The starting design is an 87-residue helical minibinder that rests mainly its second and third helices against the target, 4-hydroxy-4-methyl-2-oxoglutarate aldolase. All structures and changes in binding described here are predicted by computation, and none has been measured.

Target sequence: MSATVFATTDIADDYGDAVYVLAPKFHSFGGVTRFCGPVKTLLAFEDNTKVRAAVEGKGDGQVLVVNGGASKRCALFGGNLAKLAADNGWAGIIINGCVRDTAELAGEQVGIKALAVHPRKSQKRDLGIYDVPVKFAGVRIYPGDWIYADEDGIILSPVKLDL

Starting design: LAIDFEKYSAETIKKLLKGLSKSQLKKVLKFFKKLRAEEAEEEEEESEFGGEEDEELSAEEYRKKRLKMLAKALRQLMAELAAEQAQ

Folding the sequences together gives this model.
Amino acid sequence: MSATVFATTDIADDYGDAVYVLAPKFHSFGGVTRFCGPVKTLLAFEDNTKVRAAVEGKGDGQVLVVNGGASKRCALFGGNLAKLAADNGWAGIIINGCVRDTAELAGEQVGIKALAVHPRKSQKRDLGIYDVPVKFAGVRIYPGDWIYADEDGIILSPVKLDL
Amino acid sequence: LAIDFEKYSAETIKKLLKGLSKSQLKKVLKFFKKLRAEEAEEEEEESEFGGEEDEELSAEEYRKKRLKMLAKALRQLMAELAAEQAQ
């Protein structure tokens, strides 16, 4: 699934304004720069308990989309979680927030997009809400939408695209 | 073909979507985008106390909203195709 041949530039040319494009705020950190899949959403502010719980489960080619409120005070995602995500079959992780352990992230076979880096870990107070719509980067992302991401950006579609 | 979203399961809607050409799928996506934009505007205008209970909607309730909107978008596609045949 994450190895599906596509380019976000081709999707944008083919589908025009029928798809959404996330505001260009994200940087790539994973060992995979091109990934796609159905979305699982998570709202989690400065607490990565539920980020870990999600990637400990079966990914089934999903993309975990975490709205961390754009916090730049700590990281929601690091090297240990990237290994779990890769091992458990997640296509990718998109974080409206920060990551850490970037050298380790680059070694994992999973897509990772985030706003920035931060060396401080987040808290573990079991906060957050799965499977609700999340709003950031100029779009509203619903559970079951599809993400198509590569080096040039992130495209959101309400259904799987015909590529 | 009459599409009644009250009759159609998620599986039925998936099958209908898979049967569309790329051009038809693009039209459905454009209709869907308009419907989502209209819903967002209505939520802002409607809510005097804005969104105070929305965070507690279940995943199933969001899936149902998605299915209803997809069915509406498919119905609009079918109406457009019927109009083209009448030309």

On the binder's second helix, L25, L29 and F32 cover a largely nonpolar target surface that includes Y15, A18, P158, V159 and L161. Binder K22, K26, K30 and K33 line up along the target's acidic stretch from D14 to D17, while R36 pairs with target D145. From the third helix, binder R66 also reaches D145, and A59 and Y62 lie against target residues 131 to 133. Each mutant carries two replacements and is compared with the current lead, initially this design.

The first mutant combines K22N and K33L, and predicted affinity falls. Binder K22 had formed a salt bridge with target D14, whereas the shorter, neutral asparagine makes no lasting contact. Leucine at 33 touches target A18, Y20 and P158 but cannot hydrogen-bond to the D17 backbone as lysine did. Either polar loss could be responsible.

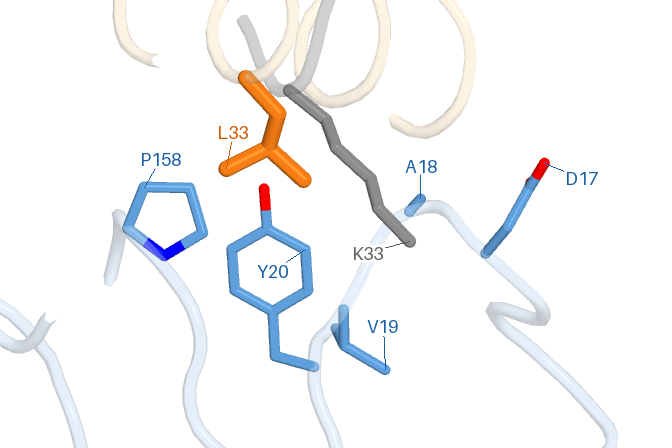
K33L beside target D17, A18, Y20 and P158, with the old side chain in gray, the new one in orange and target residues in blue. Throughout, dashed lines are the polar contacts of just the one model drawn; a bond that most other predictions lack is treated as absent in the text.

With E38K and R66K, predicted binding is much stronger. Lysine at 66 keeps arginine's salt bridge to target D145 and hydrogen bonds to the G144 and P158 backbones, and now lies against P158. Binder Y62 also gains contact with target Y142 and P143. The compact lysine tip may fit this site better, although E38K, which makes no steady contact, could help by making the binder more positive toward an acidic surface. This mutant becomes the current lead.

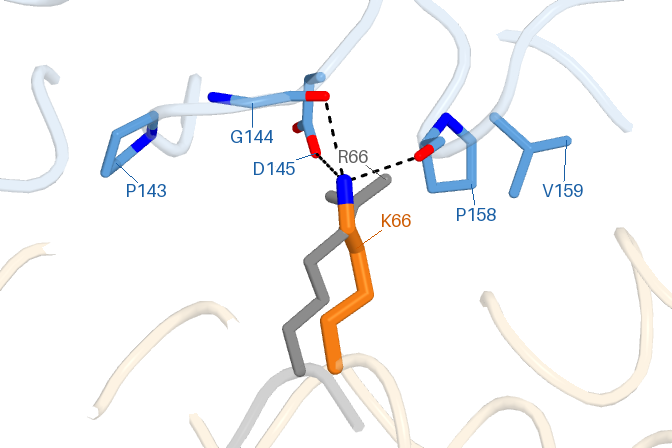
R66K with target G144, D145 and P158.

Adding E6A and A40E raises predicted affinity. Binder position 6 stays clear of the target. At 40, alanine only grazed target R140 and Y142, while the longer glutamate lies against both and hydrogen-bonds to Y142. Binder E43 also picks up a salt bridge with R140. The added reach at 40 is the likelier cause, and both replacements are carried into the current lead.

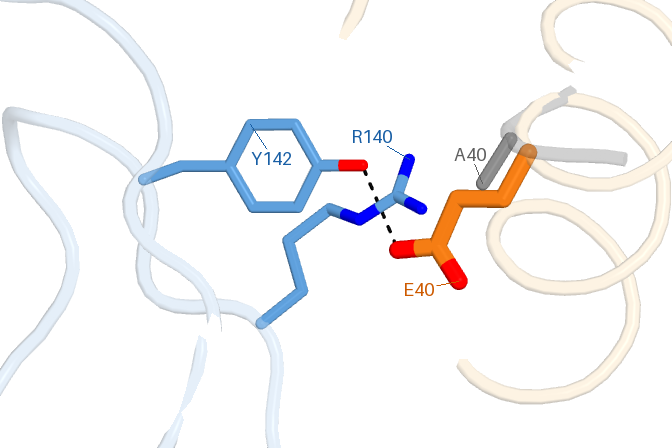
A40E next to target R140 and Y142.

The next mutant carries K33Q and R36Y, and computed binding goes down. Glutamine still hydrogen-bonds to the target D17 backbone, and tyrosine bonds to target Y142, but the salt bridge from position 36 to target D145 disappears. Binder E40 and E43 also lose their hold on target R140. Neutral hydrogen bonds seem a poor exchange for two positive charges here.

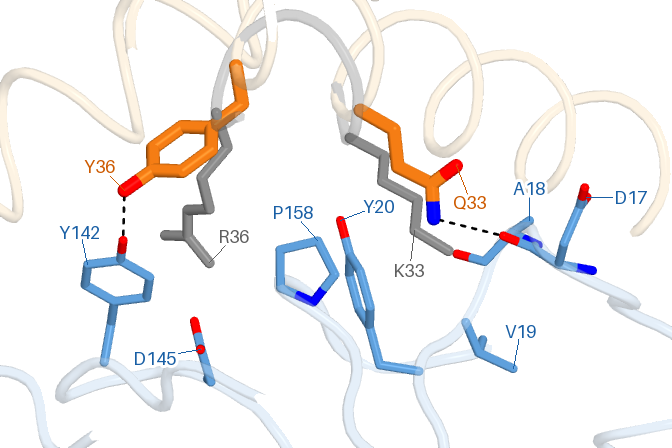
K33Q and R36Y among target D17, A18, Y20, Y142 and D145.

For L20Y with K22P, predicted binding is weaker. The tyrosine makes no steady contact where leucine had only brushed target D162. Proline gives up the lysine's salt bridge to target D14 and its contacts with Y15 and D162, and binder L25 slips off target L161 and D162. The changes around position 22 offer the more direct explanation.

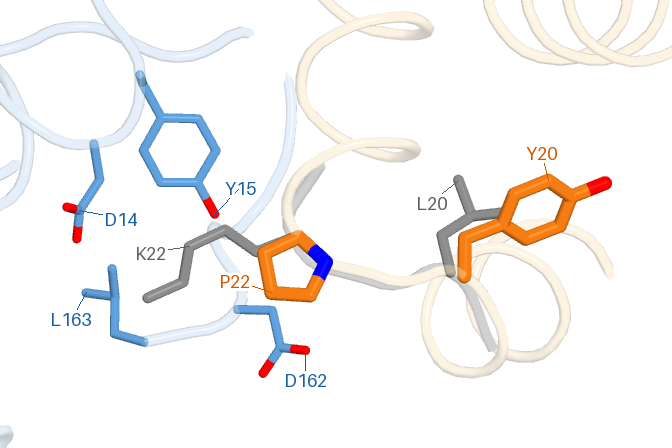
K22P and L20Y near target D14, Y15 and D162.

K72E and Q85G together leave predicted affinity essentially unchanged. Neither third-helix position engages the target before or after, which may be why even a charge reversal is tolerated. The current lead is retained.

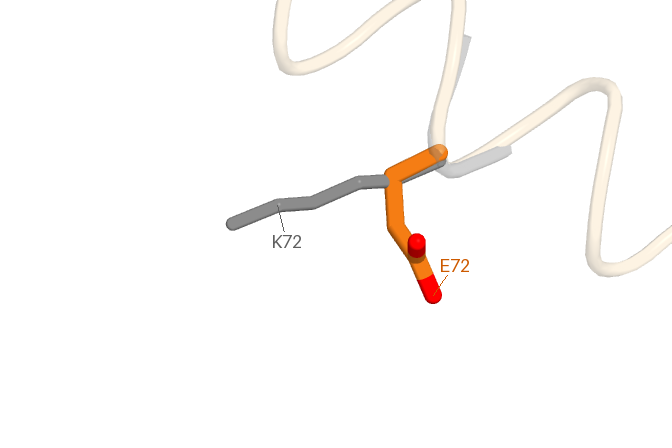
K72E, with no target residue near enough to be shown.

After S21T and S58T, computed binding holds about level. Each replacement adds a methyl group to a binder loop residue and keeps its hydroxyl. Position 21 still only skims target D162, and 58 remains out of contact.

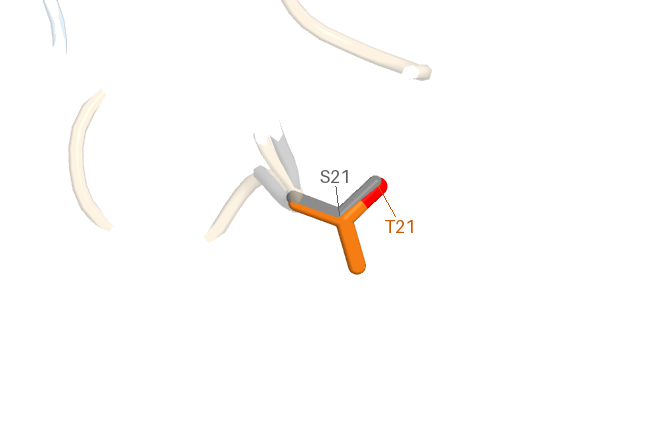
S21T, with no target residue within drawing range.

Pairing L25W with K33Y lowers predicted affinity. Tryptophan keeps leucine's contacts and adds target V159, while tyrosine meets target Y20 and P158 but loses the hydrogen bond to the D17 backbone. Binder K26 also loses its bond to the target D14 backbone. The larger rings offer more nonpolar surface, apparently at the expense of polar contacts.

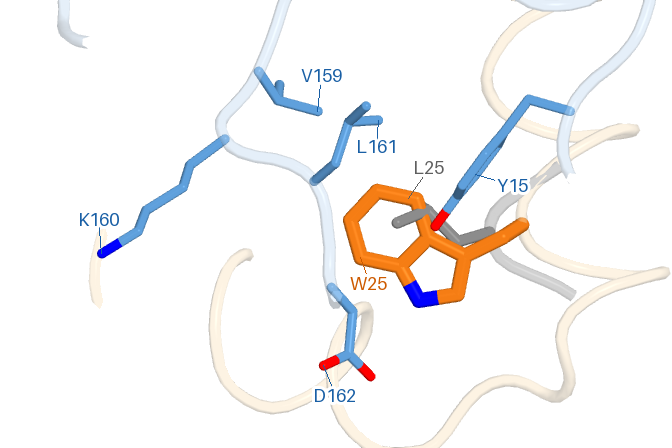
L25W against target Y15, V159, L161 and D162.

With K26R and K30A, predicted binding is about the same. Arginine preserves the hydrogen bond to the target D14 backbone and adds one to that of Y15. Alanine gives up the salt bridge to target D17 and hardly reaches A18. Either that bridge contributes little or the arginine makes up for it.

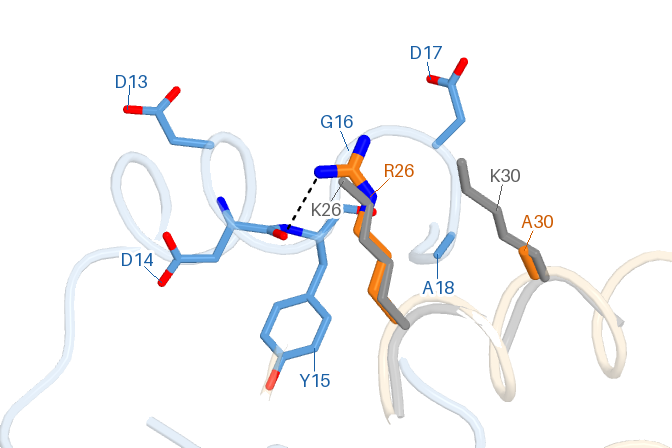
K26R and K30A along target D14, Y15, D17 and A18.

F32M combined with A59E makes no clear difference to computed binding. Methionine takes over phenylalanine's nonpolar contact with target P158. Glutamate at 59 stays against target D131 despite their like charges, so any repulsion at this edge of the interface appears small or offset.

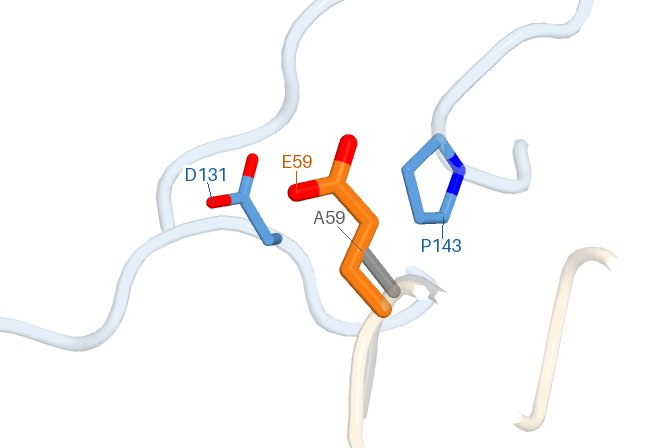
A59E near target D131 and P143.

For K22E with L25K, predicted affinity falls sharply. The mutant cannot be placed reliably on the target, so its contacts are unknown. In the current lead, binder K22 pairs with target D14, and L25 nestles against target Y15, L161 and D162. An acid facing aspartates and a charge in a largely nonpolar site are both plausible causes.

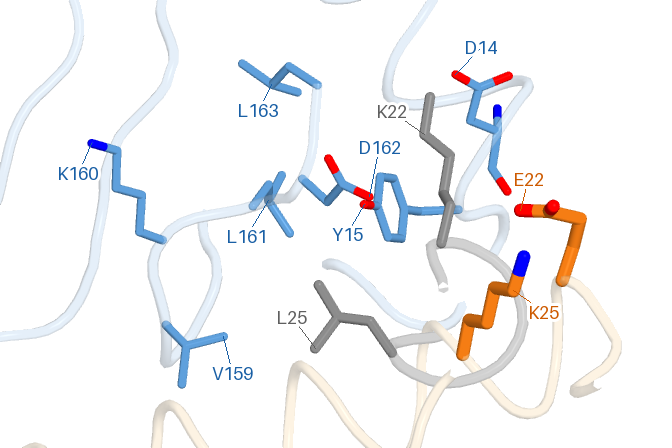
K22E and L25K, overlaid on the current lead's pose, near target D14, Y15, L161 and D162.

K33L returns alongside E44I, and computed binding goes down. Leucine again trades the hydrogen bond to the target D17 backbone for contact with A18 and P158, and binder K26 loses its bond to the target D14 backbone. Isoleucine removes the salt bridge from binder E44 to target R140. Both K33L mutants are predicted to bind more weakly, which casts suspicion on the leucine, though each also loses a salt bridge.

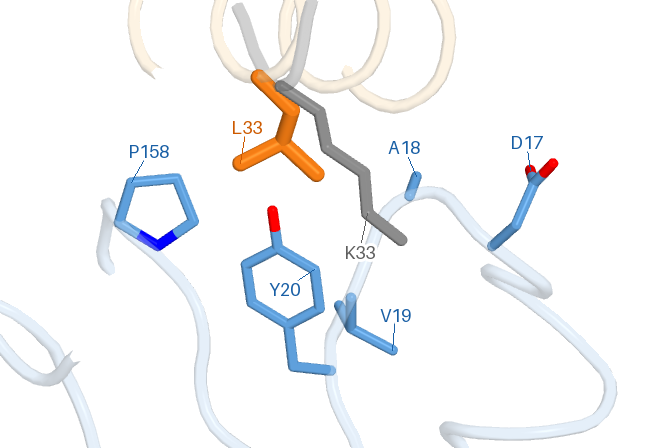
K33L among target D17, A18, Y20 and P158.

The mutant with E40I and E84N shows little change in predicted affinity. Isoleucine stays against target R140 but loses target Y142, hydrogen bond included, and position 84 is out of contact. This suggests that any benefit of A40E comes more from a side chain large enough to reach R140 than from its charge or hydrogen bond.

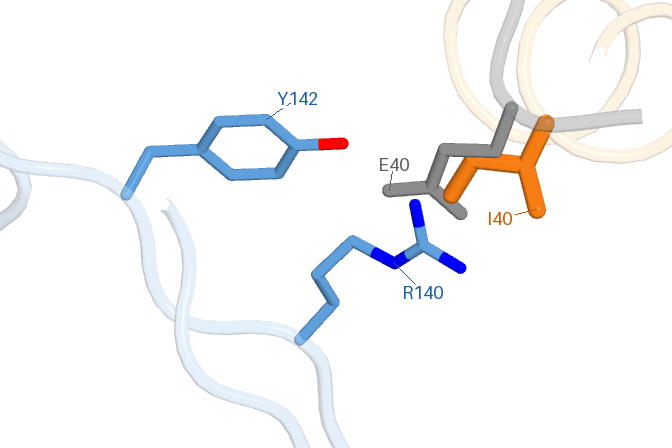
E40I beside target R140 and Y142.

With S47V and L81E, computed binding stays much as it was. One binder position becomes nonpolar and the other charged, but neither has a steady partner on the target in either form.

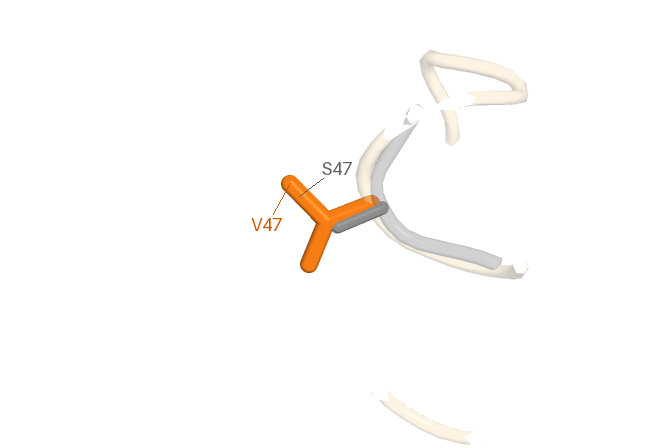
S47V, with no target residue close enough to appear.

When K26L is joined with L29A, predicted binding is much weaker. Leucine at 26 still touches target Y15 but cannot bond to the D14 backbone. Alanine at 29 leaves Y15 and only grazes target A18, P158 and V159. Binder L25 and L70 also lose contact with target Y15 and V159, respectively. The pair probably hollows out the nonpolar center while removing a polar anchor beside it.

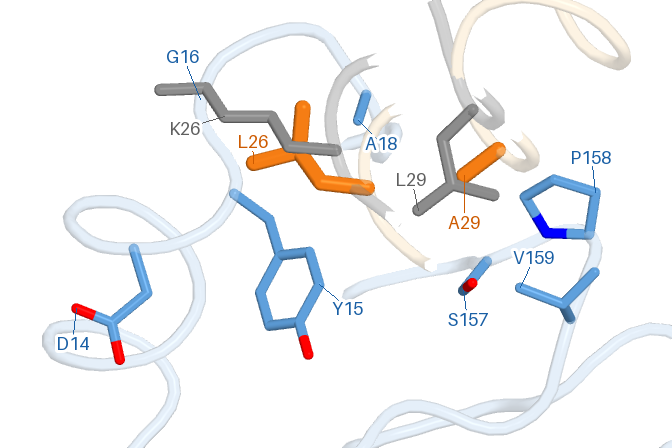
L29A and K26L with target D14, Y15, A18, P158 and V159.

Combining K26D and K66V sends computed binding far down. No dependable bound arrangement emerges, so the explanation rests on the contacts of the original lysines. Aspartate would put negative charge beside target D14, where K26 donated a hydrogen bond to the backbone. Valine could provide neither K66's salt bridge to target D145 nor its bonds to the G144 and P158 backbones.

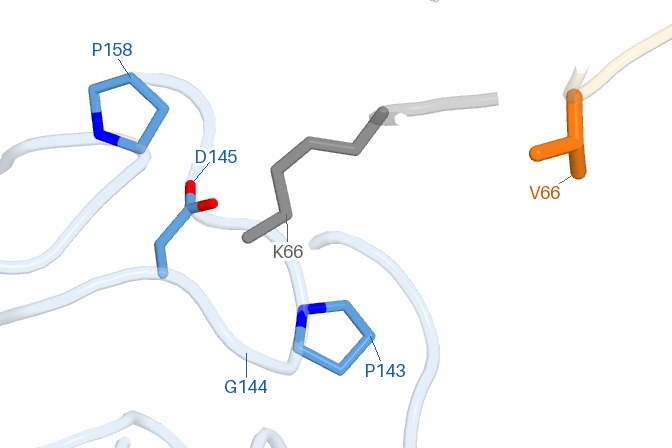
K66V, overlaid on the current lead's pose, near target G144, D145 and P158.

With E44D and K66S, predicted affinity falls. Aspartate preserves the salt bridge to target R140, but serine is too short to keep any of K66's contacts. Farther away, binder L25 loses target L161 and D162, and binder K26 its bond to the target D14 backbone. Since position 44 keeps its partner, the loss of K66 is the more probable cause.

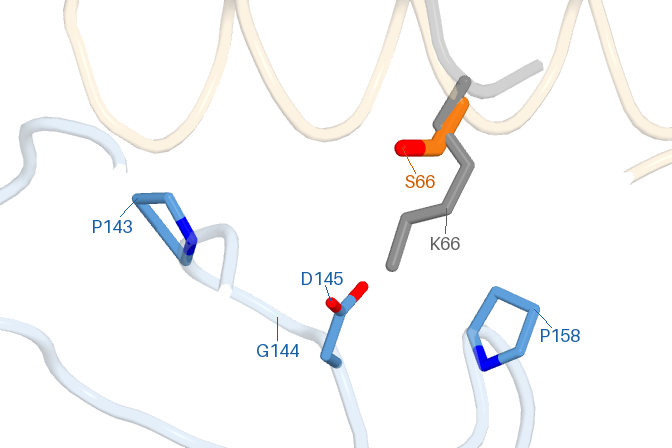
K66S with target G144, D145 and P158.

For L25I with R36Q, predicted binding is weaker. Isoleucine, which branches closer to the backbone than leucine, loses target L161 and D162 and only brushes Y15. Glutamine remains against target Y142 but, like tyrosine earlier, forms no salt bridge with D145. Side-chain shape at 25 and charge at 36 may both matter.

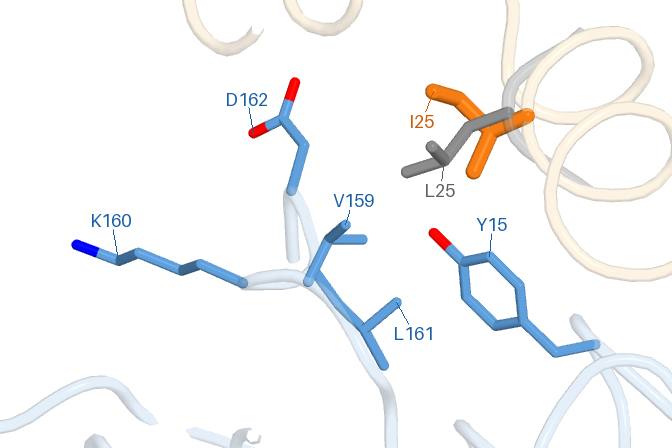
L25I near target Y15, V159, L161 and D162.

The best design overall is the third mutant, which carries E6A, E38K, A40E and R66K. Its predicted binding is much stronger than that of the starting design, and its interface is modelled with confidence.

Final design: LAIDFAKYSAETIKKLLKGLSKSQLKKVLKFFKKLRAKEEEEEEEESEFGGEEDEELSAEEYRKKKLKMLAKALRQLMAELAAEQAQ

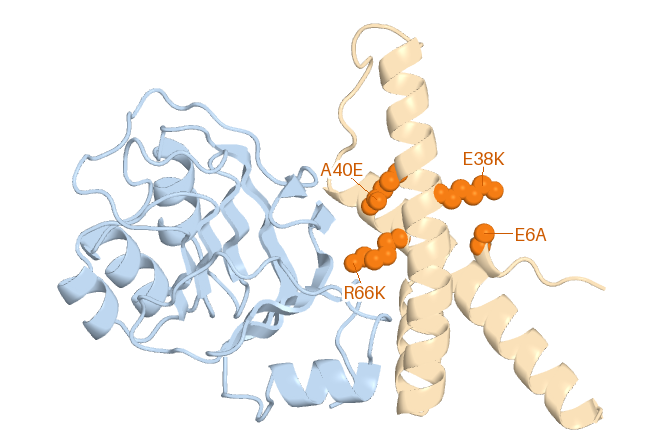
The final complex, with the target in pale blue, the binder in pale orange and the side chains that differ from the start as orange spheres.

For this target, the predictions favor a nonpolar center bordered by long, positively charged side chains, although paired replacements leave each position's share uncertain. The center is best served by leucine at binder positions 25 and 29, covering target Y15, A18, P158 and L161, with phenylalanine or methionine at 32 against P158. Mutants with a bulkier, differently branched or charged residue at 25, or alanine at 29, all have lower predicted affinity.

Around that center, the predictions favor lysine at binder 22 for target D14, lysine or arginine at 26 for the D14 backbone, and lysine at 33 for the D17 backbone. Target D145 is best met by arginine at binder 36 and lysine at 66, which also bonds to the G144 and P158 backbones. Neutral or acidic residues at these five positions are best avoided, even when they add contact. Near target R140, the preference is for a residue larger than alanine at binder 40, either glutamate or isoleucine, and probably an acid at 44. Binder positions 30 and 59, and those away from the target, appear to leave the most room for variation.